The target is a YCII-related domain-containing protein from Actinomycetes, and the binder is a 118-residue nanobody.

Target sequence: MRCTLLLYYPEPAPGELTEEQLAEGMRAFDAYATSLEEAGVLRGLEVLHDTHATTSVSGSPGDLRIQEGPFADGEERLGGIVTVEVADLDEAVAWAGRAPAVEWGRIEIRPVATRFVDSQWLGDAPGG

Starting nanobody: EVQLVESGGGLVQPGGSLRLSCTASGMISSNDIMGWYRQAPGNQRELAATIINESVTRYADSVKGRFTISRDKNTVYLQMNSLKPEDTAVYYCHLSVPMFALMSLHYWGQGTQVTVSS

Modelled complex:
């Protein structure tokens, strides 16, 4: 079972966190990534830039709305993507529960329906 | 440790131009965010412009079309044209190093004064 974990966190203001807090968070995230890799479940992990670097695009061809920043201006922002291959949802939940800062952020566990790899769709297509 | 060394501030008449530069001493990645913030007396520090690598730029609405940010590796430039009295501020070079999950380490220059006055 392949799942994508979408890591949502409150984005701190510049300077809100101390260098020590940032270093501690880095060590915790590194330990988490290493544990996923050692367990053989890690398939991908990407840390995203601050939302200042986000561009939002909507509308239709010939009339695009292009906006600096995220379109969903909620309290929690997408900060990372972790893809895992696990036996079932219970295992995915267990791994999500071990992620750093889950106490003040949230993780959305999205089962992967299909993938496009080397010009081919992998797995079952919806509807058949 | 990274240090930011700024130059190029000064006094200029309205409608004039200045070019700020800032060099980061130390190792930085092209994926780190460099930019310029400004702070007028009595105000909060506000964003003027940022750049990632040499091509992804963002500008505050108040400076769009008048300011141009550019970057060559460890050095960032701010070309300021059509300067107005409201552009008077201390301009700070800024480096943001992404650490994890929207968490970044921030470095600031000492600031350079830009004064637009007749």
């Amino acid at each position: 079972m392949r799942c994508t974990l979408l890591l949502y966190y409150p984005e701190p203001a510049p300077g809100e966190l101390t260098e020590e807090q940032l270093a501690e968070g880095m060590r915790a995230f590194d330990a988490y990534a290493t544990s996923l890799e050692e367990a053989g479940v890690l398939r991908g992990l990407e840390v995203l830039h601050d939302t200042h670097a986000t561009t939002s695009v909507s509308g239709s061809p010939g009339d695009l709305r292009i906006q600096e920043g995220p379109f969903a201006d909620g309290e929690e922002r997408l900060g990372g993507i972790v893809t895992v291959e696990v036996a079932d949802l219970d295992e995915a939940v267990a791994w999500a529960g071990r992620a750093p800062a889950v106490e003040w952020g949230r993780i959305e566990i999205r089962p992967v329906a299909t993938r496009f790899v080397d010009s081919q769709w992998l797995g079952d297509a919806p509807g058949g | 440790e990274v240090q930011l060394v700024e130059s190029g501030g000064g006094l200029v008449q309205p409608g004039g131009s200045l070019r700020l530069s800032c060099t980061a001493s130390g190792m930085i990645s092209s994926n780190d965010i460099m930019g310029w913030y400004r702070q007028a007396p009595g105000n909060q520090r506000e964003l003027a412009a940022t750049i990632i690598n040499e091509s992804v730029t963002r500008y505050a609405d108040s400076v769009k079309g008048r300011f141009t940010i550019s970057r060559d590796k460890n050095t960032v430039y701010l070309q300021m044209n059509s300067l107005k009295p409201e552009d008077t501020a201390v301009y700070y070079c800024h480096l943001s190093v992404p650490m994890f999950a929207l968490m970044s380490l921030h470095y600031w220059g000492q600031g350079t004064q830009v004064t637009v006055s007749s």

The site spans a target helix carrying L22, M26 and F29, strand residues such as Y9, and the more polar stretch from H49 to T55. The nanobody's CDR3 loop covers the largely hydrophobic part, while CDR1 and CDR2 meet the polar stretch. Every structure and every effect on binding here comes from computation, not experiment. Each candidate makes one or more swaps in the baseline, the best design so far.

## Three swaps in CDR3

Would P98→Q, F100→H and S104→M together hurt the binder's grip?

Prediction: Yes, they would weaken binding, so the starting design stays.

In the baseline, P98 rests against target H49, F100 lies along the helix at L22, G25, M26 and F29, and S104 hydrogen-bonds to target D50. The swaps make hydrophobic side chains more polar and remove serine's hydroxyl. The candidate cannot be placed reliably on the target, and no single swap can be blamed.

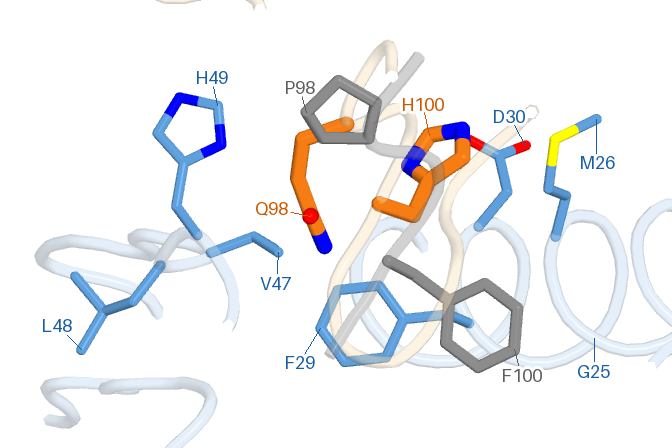
F100→H and P98→Q near target M26, F29 and H49, with old side chains gray, new ones orange and target residues blue. These views use one predicted model apiece and draw its polar contacts as dashes; the text counts only contacts that most of the models share.

## Alanine at 96

How does binding shift, if at all, with S96→A?

Prediction: It shifts downward, and the swap is dropped.

This CDR3 serine only grazes target D50, and the alanine version has no dependable bound model. Such a faint contact does not explain the loss, though the hydroxyl might help shape the loop.

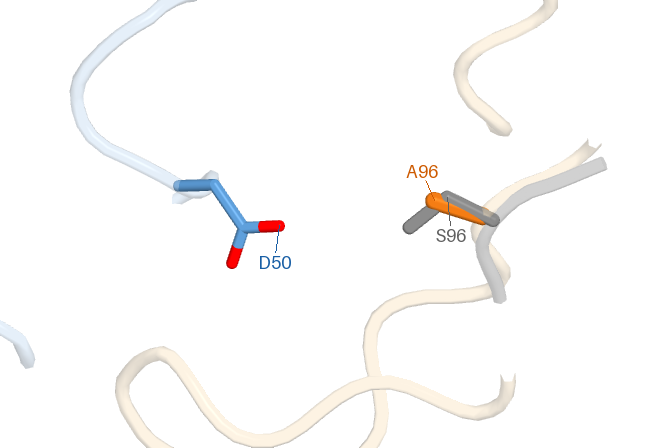
S96→A beside target D50.

## Tyrosine at 58

Would you expect R58→Y to loosen the binder's hold?

Prediction: Yes, it loosens, so R58 stays.

From CDR2, arginine lies against target H52 and E68 and hydrogen-bonds to T55 and the backbone of A53 and T54. Where tyrosine would sit is uncertain, but its rigid, neutral side chain probably cannot reproduce that network or complement the acidic E68.

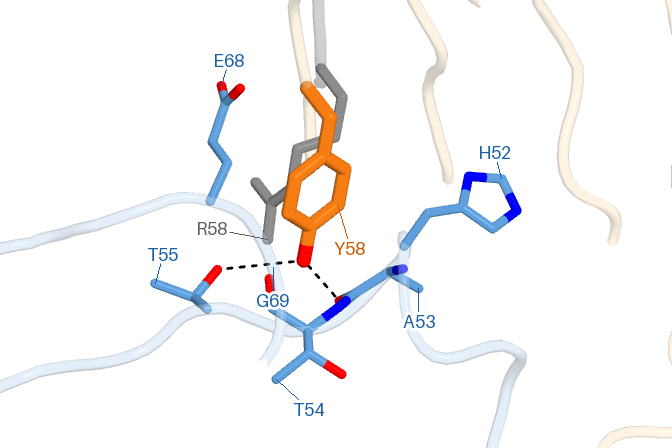
R58→Y near target H52, T54, T55 and E68.

## Proline at 105

Would L105→P weaken the grip?

Prediction: Yes, it would, and the baseline keeps its leucine.

L105, in CDR3, leans on target E19 and L22. Proline has less reach and restricts the backbone, either of which could matter, but the candidate yields no trustworthy pose to check.

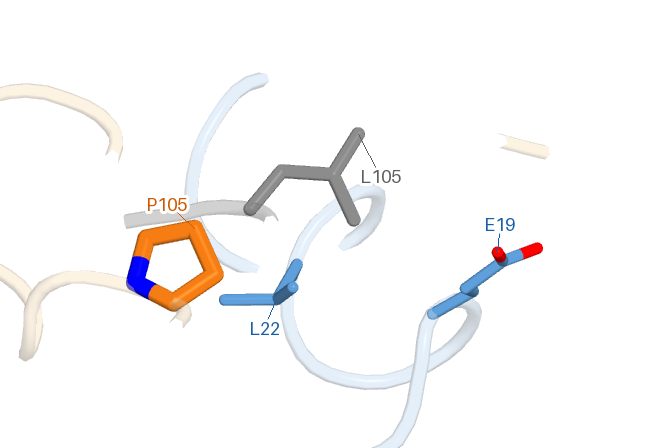
L105→P beside target E19 and L22.

## Valine at 99

What happens to binding with M99→V?

Prediction: It shifts upward, and this candidate becomes the baseline.

Both side chains touch target M26 from CDR3, so the contact changes lie elsewhere. Binder I52 gains target A53 and binder M103 gains target L22, while binder R58 loses its hydrogen bond to A53 and L105 leaves target E19. Compact, branched valine may let the loops settle differently.

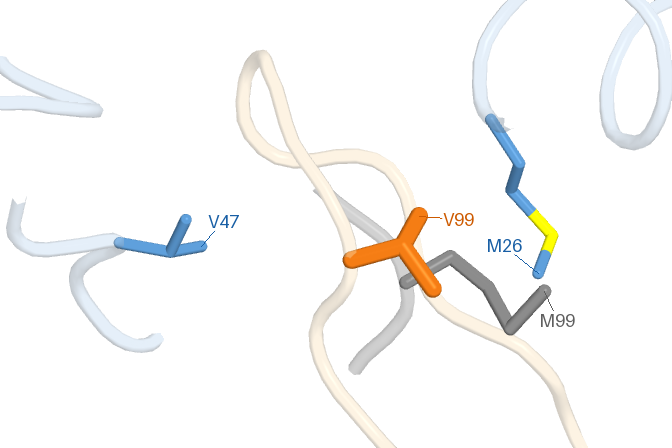
M99→V near target M26 and V47.

## Swaps at 52, 101 and 104

Should I52→L, A101→P and S104→N loosen the hold?

Prediction: No, they tighten it, and all three carry forward.

In CDR3, A101 touches only target Y9, whereas proline also reaches F29, V47 and G79. Its ring plausibly fills this hydrophobic recess and steadies the loop. N104, like the serine in the baseline, just brushes target L22 and D50. In CDR2, L52 keeps target H49 but lets go of A53, and elsewhere binder L102 loses target R77 and G79. Proline is a tempting explanation, but the gain belongs to the swaps as a set.

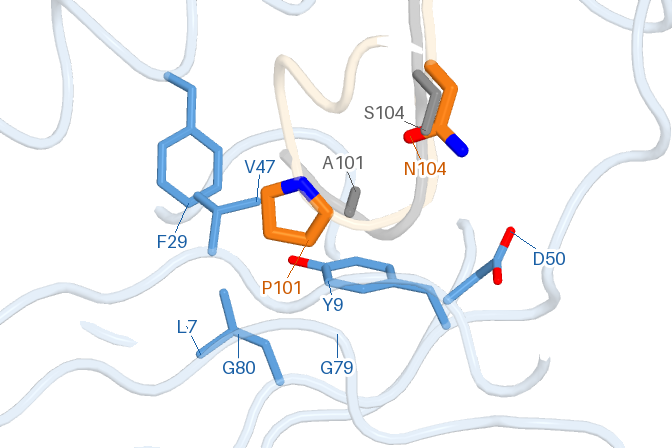
A101→P and S104→N among target Y9, F29, V47 and D50.

## Leucine at 101

Would P101→L hurt the grip?

Prediction: No, binding should hold about steady. The baseline retains proline.

Leucine keeps proline's contacts and adds target L7. Nearby, binder V99 picks up target L22 as M103 loses it, and binder L102 gains target D50 and R77. The recess seems to accept either nonpolar side chain, and extra contacts need not mean stronger predicted binding.

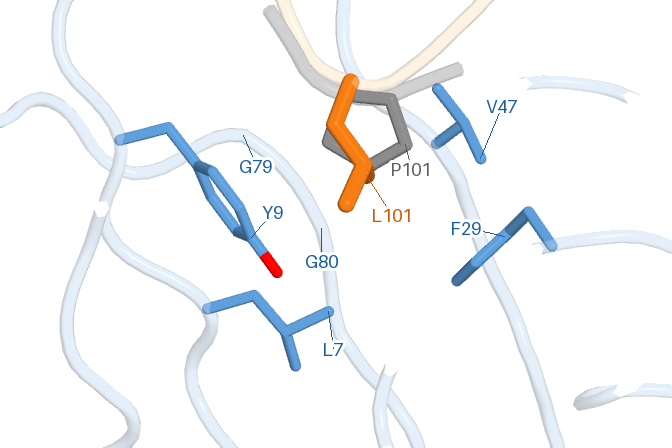
P101→L among target L7, Y9, F29 and V47.

## Lysine at 102

Which way, if any, does binding move with L102→K?

Prediction: Sharply upward, making this the new baseline.

Leucine at this CDR3 position meets target Y9 and P12. Lysine keeps both, reaches target W104 and makes a backbone hydrogen bond to Y9, while binder M103 gains target M26. Lysine's long carbon chain can pack like a hydrophobic residue, and its charged tip can interact favorably with aromatic rings. That may suit this spot, although the backbone bond suggests that a loop adjustment also contributes.

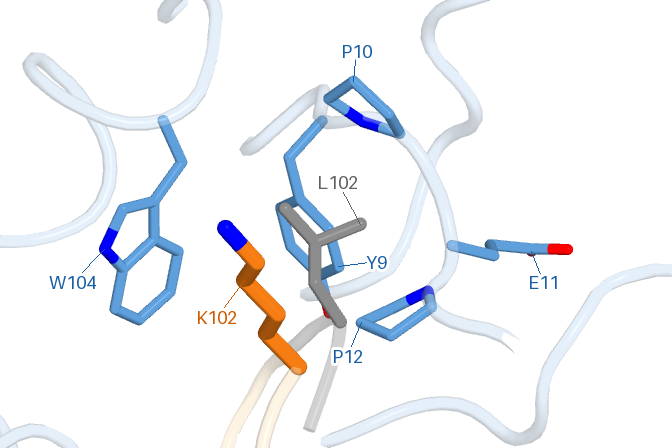
L102→K near target Y9, P12 and W104.

## Aspartate at 54

Would you expect E54→D to loosen the hold?

Prediction: No, the hold is essentially unchanged, and E54 stays.

Neither residue makes lasting contact with the target from this CDR2 position. Shortening the side chain while keeping its charge probably changes little at the interface.

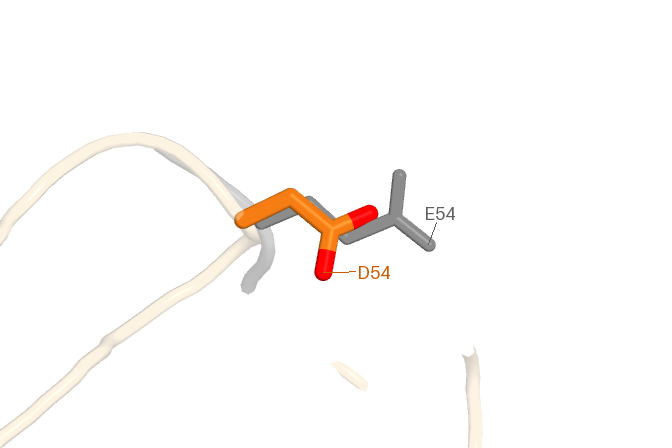
E54→D, with no target residue close enough to draw.

## Leucine at 98

Would P98→L cost the binder some grip?

Prediction: Yes, it would weaken binding greatly, so proline remains.

Leucine keeps target H49 and adds V47, and binder I33 gains target H52. However, the hydrogen bond that binder N104 now makes to target D50 in the baseline disappears. Proline may hold CDR3 in a shape that matters more than the added packing.

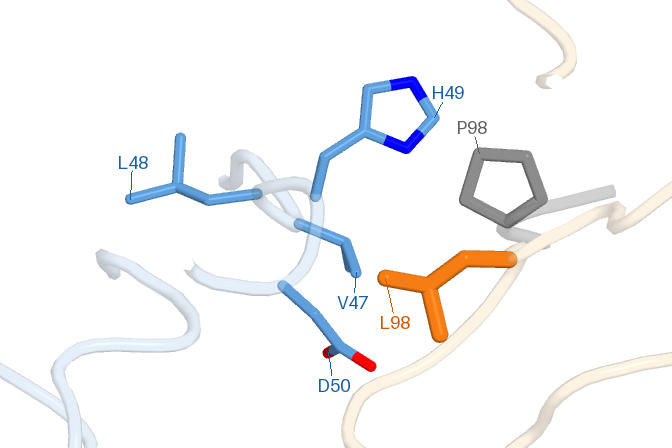
P98→L beside target V47, H49 and D50.

## Asparagine at 32

How does binding respond to D32→N?

Prediction: It shifts downward, and the swap is set aside.

D32, in CDR1, has no stable target contact, and asparagine only skims target H49. Yet binder N31 loses its backbone hydrogen bond to H49, and binder R58 stops packing against target H52. Aspartate may help position the loops indirectly.

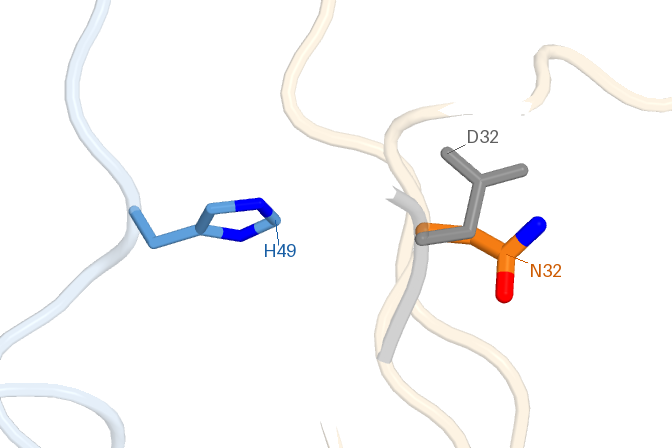
D32→N near target H49.

## Swaps at 52, 100 and 103

Would L52→S, F100→V and M103→R loosen the hold?

Prediction: Yes, severely. None is kept.

In the baseline, binder L52 touches target H49, F100 covers target M26, F29 and D30, and M103 nestles among target L17, L22, G25, M26 and W104. The candidate has no convincing bound arrangement. Shrinking hydrophobic side chains and putting a charge into a greasy patch could each hurt, but their effects cannot be separated.

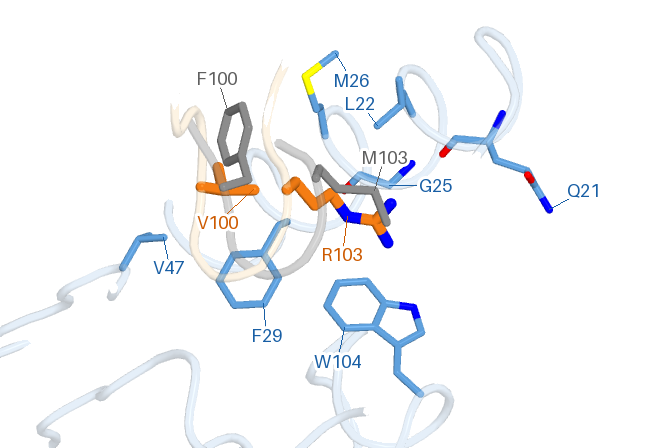
M103→R and F100→V, laid onto the earlier design's pose, near target L22, M26, F29 and W104.

## Arginine at 101

Would P101→R harm the grip?

Prediction: Yes, binding would be far weaker, so P101 stays.

Proline sits against target Y9, F29 and V47, while the arginine candidate cannot be positioned with confidence. Since leucine is tolerated here, losing the proline ring is unlikely to be the whole problem. Arginine is probably too long or too polar for the recess.

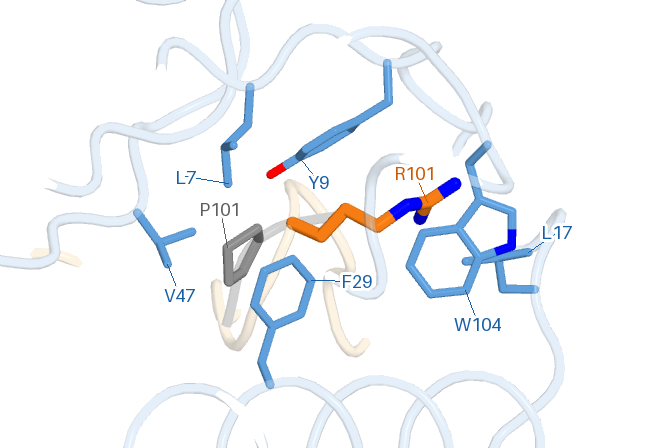
P101→R among target L7, Y9, F29 and V47.

## Glycine at 105

Does binding shift with L105→G?

Prediction: It falls steeply, and the baseline stands.

L105 now rests on target M26. Glycine removes that side chain and makes the backbone more flexible, and no reliable complex emerges. With proline also faring poorly, this position seems to need hydrophobic bulk, leucine's backbone preferences, or both.

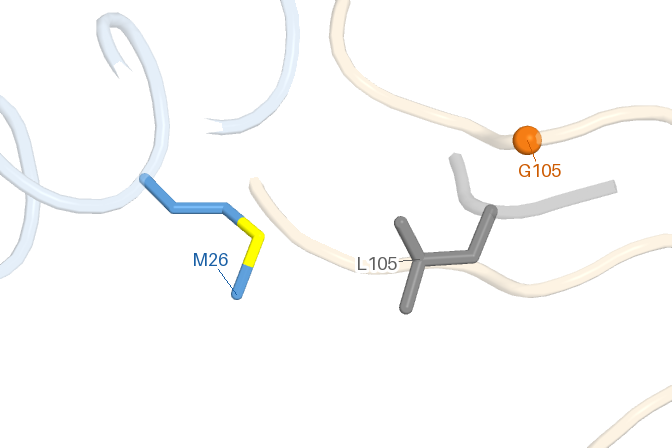
L105→G beside target M26.

## Swaps at 58, 102 and 105

Would you expect R58→V, K102→V and L105→Y to loosen the hold?

Prediction: Yes, by a wide margin, so the baseline is unchanged.

Valine cannot supply R58's hydrogen bonds to target H52, T54 and T55, and probably lacks K102's reach to target W104. Tyrosine puts a larger ring where L105 meets target M26. With the pose uncertain and the swaps bundled, each one's share is unknown.

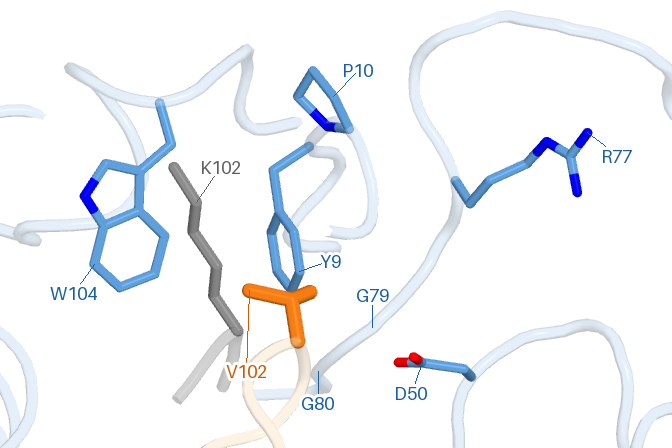
K102→V, laid onto the earlier design's pose, near target Y9, D50 and W104.

## What this target wants

The best design carries I52→L, M99→V, A101→P, L102→K and S104→N. It is predicted to bind far better than the start, with moderate confidence in the modelled interface.

Final nanobody: EVQLVESGGGLVQPGGSLRLSCTASGMISSNDIMGWYRQAPGNQRELAATILNESVTRYADSVKGRFTISRDKNTVYLQMNSLKPEDTAVYYCHLSVPVFPKMNLHYWGQGTQVTVSS

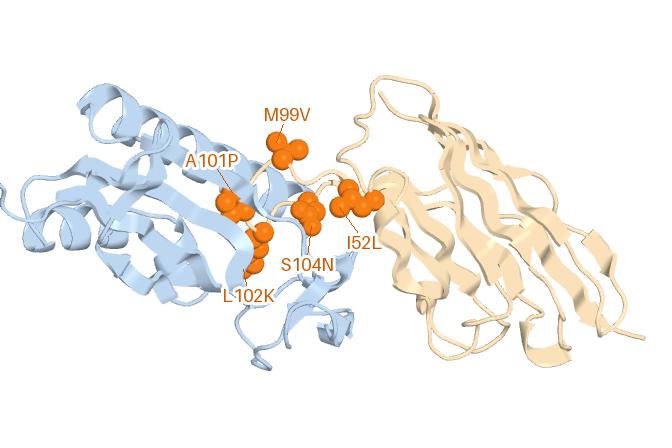
The final complex, with the target pale blue, the binder pale orange and side chains that differ from the start as orange spheres.

The predictions favor a CDR3 that covers the target's helix around M26 with substantial hydrophobic side chains, here F100, M103 and L105, with compact valine at 99. They favor nonpolar proline or leucine at 101, facing target Y9, F29 and V47. Lysine at 102, against target Y9, P12 and W104, gives the clearest gain from a single swap.

On the polar side, they favor keeping binder R58 for its hydrogen bonds around target H52 to T55. The modelled interface also links binder N31 to target H49, N104 to target D50, and framework K64 to target E68 through a salt bridge. Binder D32, S96 and P98 appear worth preserving, perhaps for loop shape. The predictions argue against arginine at 101, glycine or proline at 105, and trading proline at 98 for leucine's extra packing.